The target is an antitoxin VbhA domain-containing protein from Kitasatospora, possibly just one domain of it. Its site is mostly helical and rich in charged side chains, with a few nonpolar ones among them.

Target sequence: MTADCQCQPDPTLPVAKLTASNITDPELDQLRDRAEDAEARLAAAAELLTAGYSAPVERADIVRRLCAGEITPEQARAEDRLGP

Starting design, a 93-residue minibinder: SKAELRRLERMVEEMISVLEARGYEVEAEIVLASAHRPAAVAMVVTAYDRLLTDDDVDEIADILSEIAEENGFEITNARKKKNKAAFWLSKLN

Co-folded model of the target and the binder:
């Protein structure tokens, strides 16, 4: 929303998403999404290492693949549910 | 949304029902769509007193795929270990 000619509030825009302080730059949105994904990966890794269902060696491999971006946090949890 | 969650719950309930009728135990996690990714389902299927073969996994995948396609989902990953198999399903674009 604070794109080129819309740095100021525009009454024709959807009010809930477009305030003068909001940033709708696609690059900033992508950066935010990447940061949140990284936080989710770290949280999943911590949970797996402290309270996982699989054997420690298997959990280490799941965490490795999770941190490498090879699997998502949800995939990691599903693999962990397979158990020892 | 509430309507989307209810549709996902119905899809998962159908998947569980069909697989339980075949003697499997099923656990599932529904993940609603977010800014980062589409809606998804993680599912773990357990056989009670036997190991799963590759053919068993293929049969389970076929069952899940038929229901998933009706609801705009696809299987994106599967993994077998002893008597269990895990499936990851994601909403199609």
């Amino acid at each position: 929303m604070t794109a080129d000619c819309q740095c100021q509030p525009d009454p024709t825009l959807p009010v809930a998403k477009l305030t003068a302080s909001n940033i709708t730059d696609p690059e900033l949105d992508q950066l935010r999404d990447r940061a949140e994904d990284a936080e989710a990966r770290l949280a999943a890794a911590a949970e797996l290492l402290t309270a996982g269902y699989s054997a420690p060696v298997e959990r280490a491999d799941i965490v490795r693949r999770l941190c490498a971006g090879e699997i998502t946090p949800e995939q990691a949890r599903a693999e962990d549910r397979l158990g020892p | 949304s509430k309507a989307e969650l209810r549709r996902l719950e119905r899809m998962v309930e159908e998947m569980i029902s069909v697989l339980e009728a075949r003697g499997y135990e099923v656990e599932a996690e529904i993940v609603l769509a977010s800014a980062h990714r589409p809606a998804a389902v993680a599912m773990v299927v357990t056989a009670y007193d036997r190991l799963l073969t590759d053919d068993d996994v293929d049969e389970i995948a076929d069952i899940l795929s038929e229901i998933a396609e009706e609801n705009g989902f696809e299987i994106t990953n599967a993994r077998k270990k002893k008597n269990k198999a895990a499936f990851w399903l994601s909403k199609l674009n």

The binder lays a sheet against the target helix bearing E74, A78 and L82, while a loop reaches toward target D33. All structures and changes in binding described here are computed, and none has been checked by experiment. Residues belong to the binder unless marked as the target's.

A35->S is predicted to be advantageous. Alanine in this loop only grazes target D33, whereas serine hydrogen-bonds to it through both side chain and backbone, probably anchoring the loop. Nearby, R37 gains a salt bridge to target D37. The mutation is carried forward.

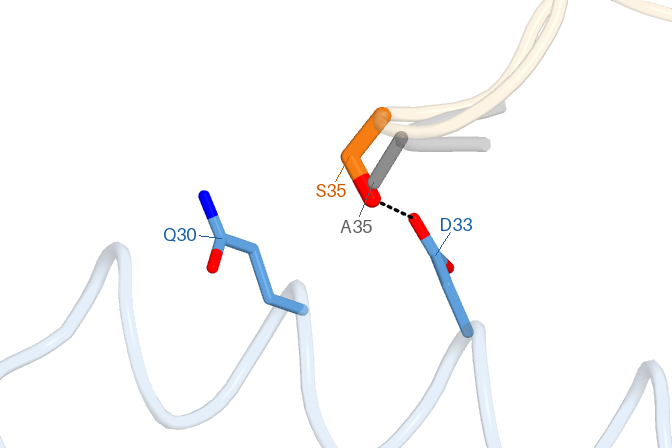
A35->S beside target Q30 and D33, with the old binder laid onto the new pose, the old side chain gray, the new one orange and target residues blue. Throughout, dashed lines are the polar contacts of just the one model drawn; some don't hold up in repeat predictions, and the text doesn't count them.

With V44->F, predicted binding is far weaker. Valine on strand 2 rests against target A78 and R81. The variant cannot be placed reliably on the target, plausibly because the ring is too bulky for that space. Valine stays.

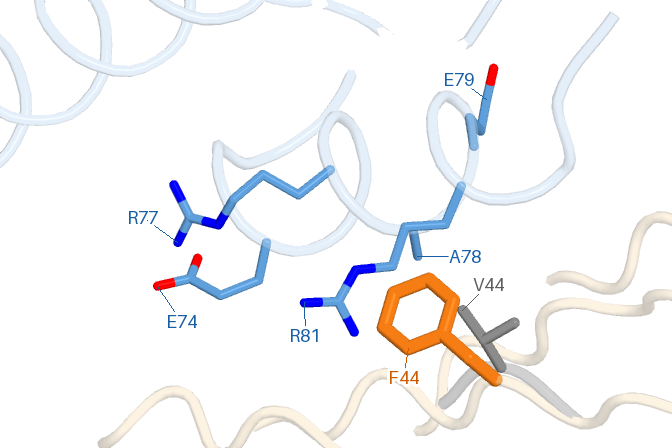
V44->F laid onto the earlier pose, with target E74, R77, A78, E79 and R81.

W88->F is predicted to be highly advantageous and is kept. Tryptophan on strand 4 contacts target Q75, while phenylalanine meets both Q75 and A78, suggesting that the smaller ring fits the helix better. Elsewhere, A86 loses contact with target A78, and R37 switches its salt bridge from target D37 to E74.

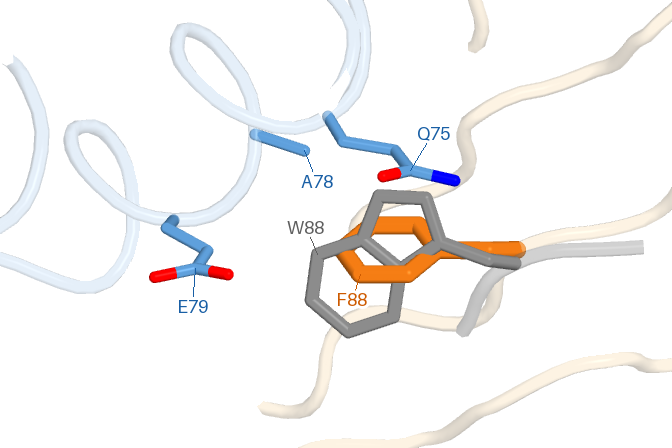
W88->F with target Q75, A78 and E79.

H36->Q + R79->L gives stronger predicted binding and becomes the best design so far. Glutamine keeps the loop's contact with target D33 and adds target R34, and S35 now also packs against that aspartate. On strand 3, leucine still touches target E79, giving up a salt bridge to it but removing a positive charge near target R65. Either mutation, or both, could account for the gain.

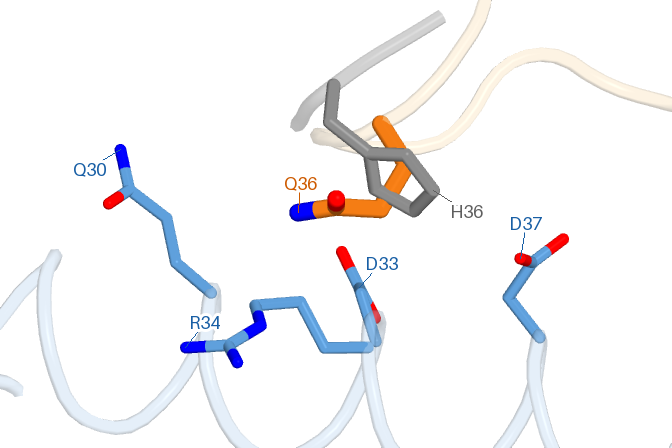
H36->Q with target Q30, D33, R34 and D37.

Q36->N + K84->R is predicted to be tolerated, with no clear gain, and is not adopted. Asparagine trades packing against target D33 and R34 for a hydrogen bond to target D37. Arginine on strand 4 retains target L82 and adds contact with the like-charged target R81. Gains and losses may cancel.

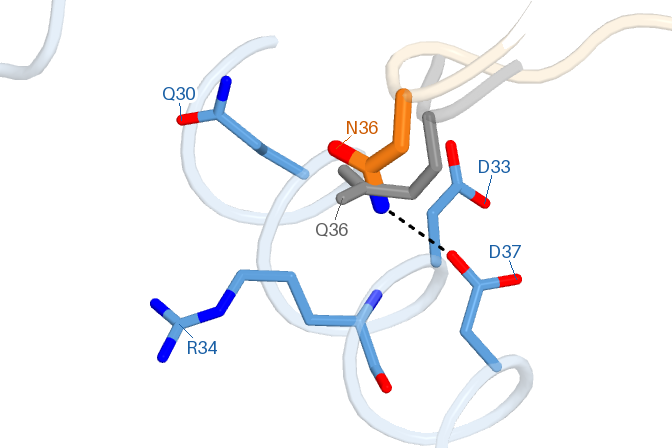
Q36->N with target Q30, D33, R34 and D37.

Predicted binding is weaker for V44->T + K82->G, so both are dropped. Threonine replaces valine's nonpolar contact with target A78 by hydrogen bonds to that residue's backbone and to target R81. Glycine removes a loop hydrogen bond to the backbone of target P84, and R37 loses its salt bridge to target E74. Burying a hydroxyl or loosening the loop could each be costly, but the pair does not separate them.

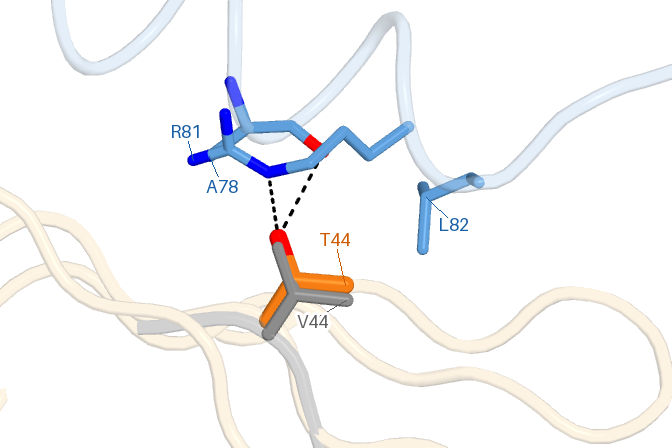
V44->T with target A78, R81 and L82.

F88->S is predicted to be damaging. Serine hydrogen-bonds to target Q75 but no longer reaches target A78. The polar bond apparently cannot replace the ring's broad nonpolar surface, and phenylalanine is retained.

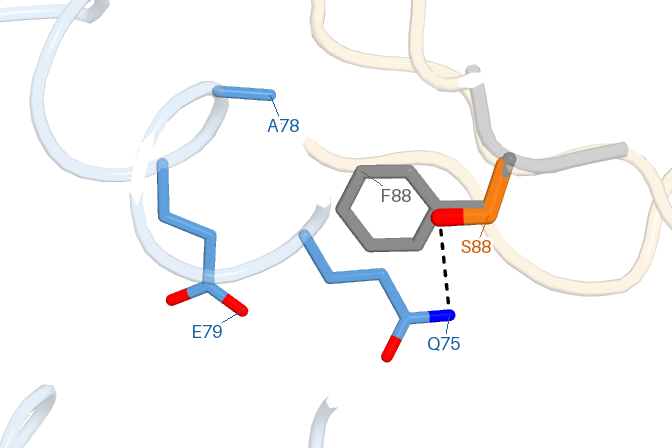
F88->S with target Q75, A78 and E79.

K84->R alone leaves predicted binding about the same, and lysine stays. Both side chains lie against target L82, as their long hydrocarbon stems allow. Arginine brings its charge near target R81 without an evident net penalty.

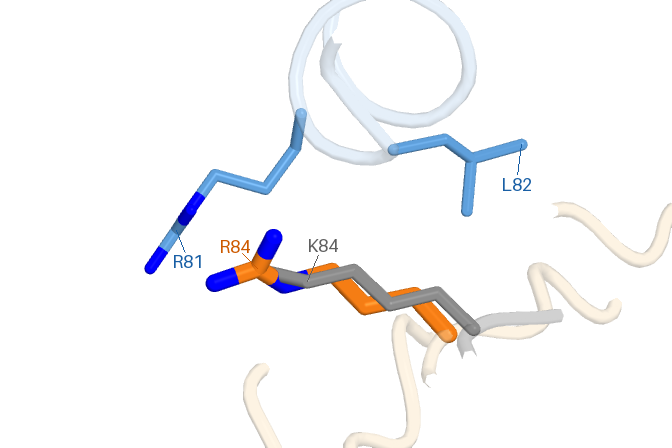
K84->R with target R81 and L82.

A42->Y is predicted to be severely damaging and is discarded. Alanine on strand 2 sits against target E74. Tyrosine adds a hydrogen bond to target T72 and contact with target Q75, but F88 loses target A78, S35 and Q36 lose packing against target D33, and E29 lies close to the like-charged target E74. The large ring seems to push the surrounding interface out of place.

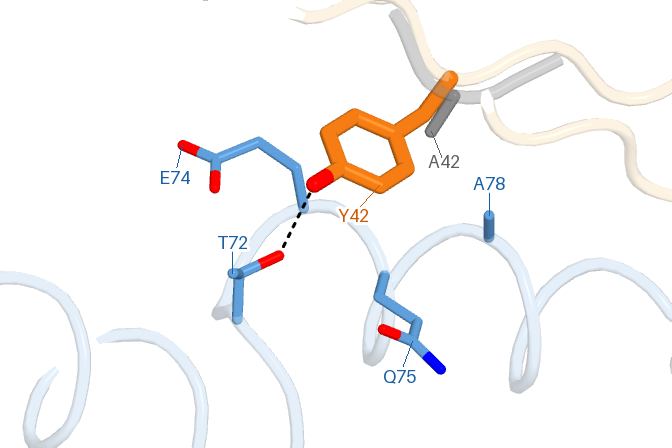
A42->Y with target T72, E74, Q75 and A78.

E27->Q is predicted to be tolerated but is not carried forward. The strand 1 salt bridge to target R81 shrinks to a glancing contact, which suggests that this charge pair contributes little.

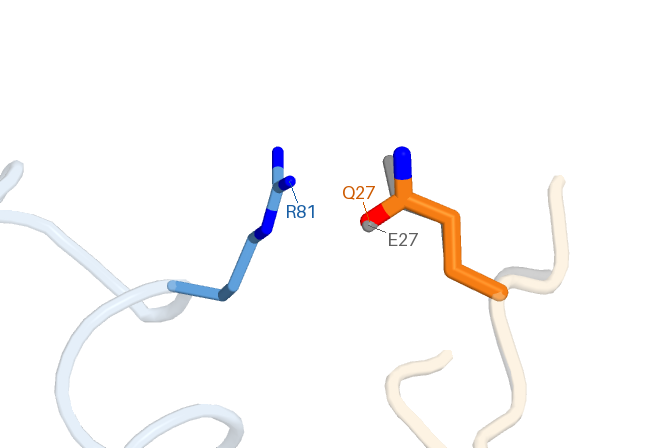
E27->Q with target R81.

For E27->K + Q36->D, predicted binding is weaker than for the best design so far, and neither is kept. Lysine forfeits the salt bridge to target R81, and aspartate only brushes target D33 and R34. Each brings a charge toward a like one, target R81 and D33 respectively, so repulsion at either position may contribute.

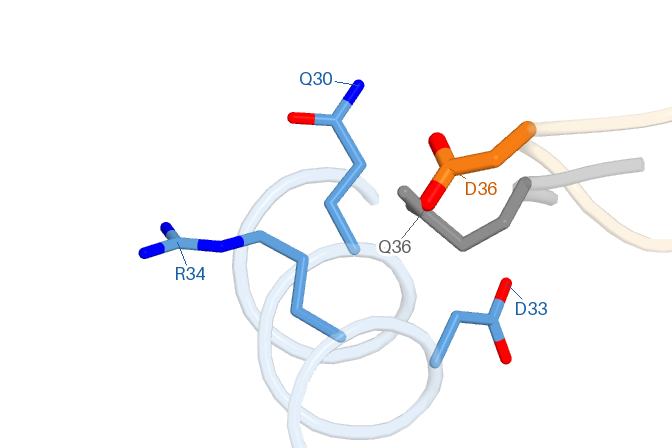
Q36->D with target Q30, D33 and R34.

V44->L makes little difference to predicted binding, so valine remains. Leucine leans on target R81 in place of A78, while target L82 gains contact with binder L79 and loses it with binder A86. The position appears to accept a somewhat larger aliphatic side chain much more readily than a rigid ring.

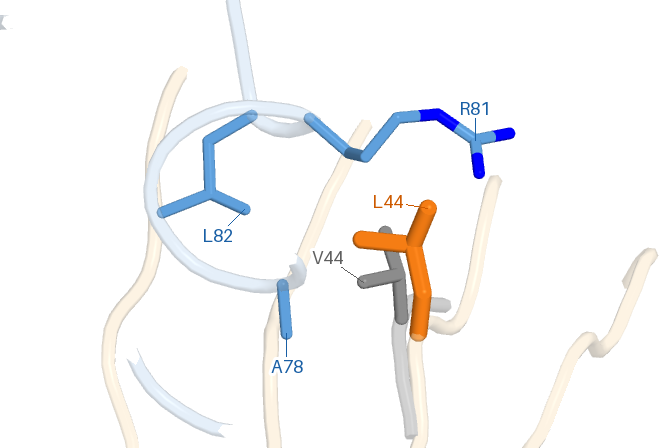
V44->L with target A78, R81 and L82.

Predicted binding is much weaker with F88->N, which is rejected. No dependable bound arrangement emerges. Losing the ring that covers target Q75 and A78 is a likely cause, though the contacts cannot say why asparagine fares worse than serine.

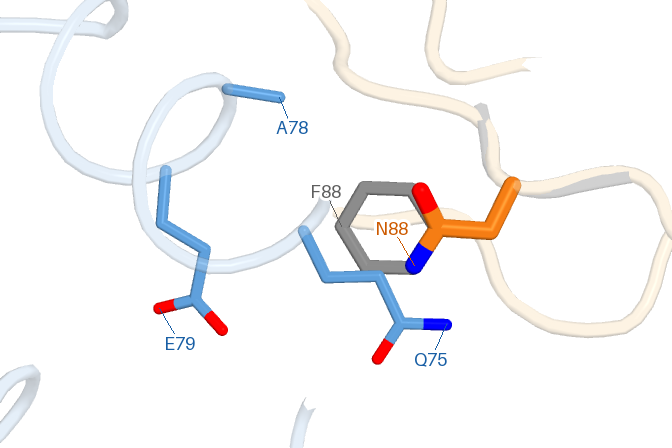
F88->N laid onto the earlier pose, with target Q75, A78 and E79.

R37->Y + K81->N is predicted to be very damaging and is set aside. In the loop, R37 forms salt bridges with target D37 and E74. On strand 3, K81 pairs with target E58, lies against target L82 and P84, and hydrogen-bonds to the backbone of target G83. The variant's placement is uncertain. Removing two positive charges from acidic partners probably matters, but neither mutation can be singled out.

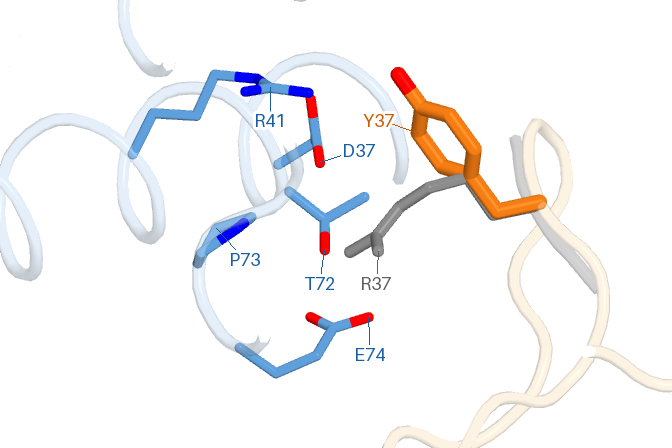
R37->Y laid onto the earlier pose, with target D37, R41, T72, P73 and E74.

K84->Q weakens predicted binding, and lysine is retained. Both residues touch target L82, and S35 loses some packing against target D33, so the local contacts do not explain the result. Since arginine is tolerated, positive charge may help against this largely acidic site.

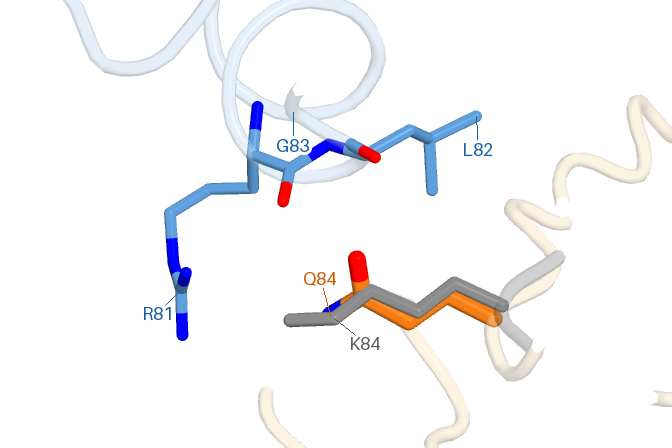
K84->Q with target R81, L82 and G83.

E29->D is predicted to be damaging and is not kept. Either acid on strand 1 touches target E74 and forms a salt bridge with target R77. The contacts show no cause, although the shorter side chain may pair with poorer geometry.

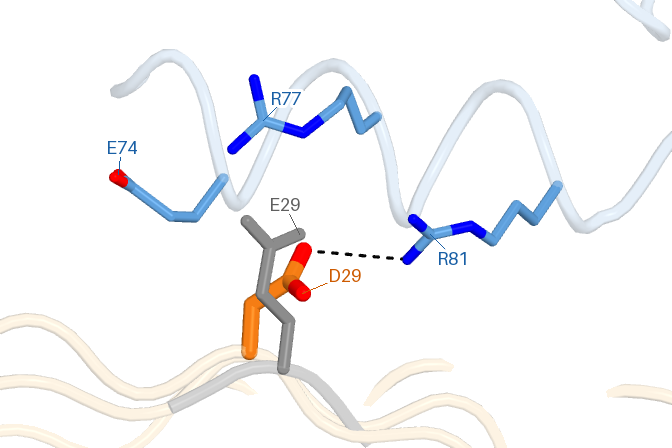
E29->D with target E74, R77 and R81.

The best design overall carries A35->S + H36->Q + R79->L + W88->F. Its predicted binding is far stronger than that of the starting design, and its interface is modelled with confidence.

Final sequence: SKAELRRLERMVEEMISVLEARGYEVEAEIVLASSQRPAAVAMVVTAYDRLLTDDDVDEIADILSEIAEENGFEITNALKKKNKAAFFLSKLN

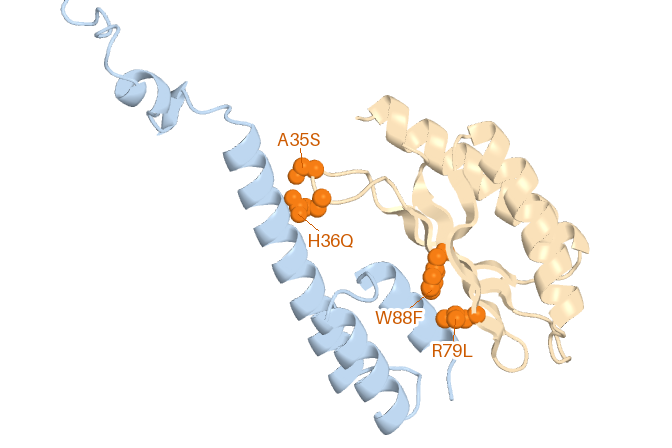
The final complex, with the target pale blue, the binder pale orange and side chains that differ from the start as orange spheres.

The predictions favor a closely fitted nonpolar center against the target helix. Phenylalanine at binder position 88 covers target Q75 and A78, outperforming tryptophan, serine and asparagine. Beside it, alanine suits position 42 and valine or leucine suits 44, and the aromatic rings tried at those two positions are best avoided.

Around this center, the predictions favor serine at 35 for hydrogen bonding to target D33, Q36 together with L79, glutamate over aspartate at 29 opposite target R77, and lysine or arginine at 84 against target L82. R37 and K81, tested only jointly, are worth preserving opposite target D37, E74 and E58. Position 27 accepts glutamate or glutamine, but lysine there combined with aspartate at 36 is disfavored. An added hydrogen bond is not expected to help if it costs the central packing.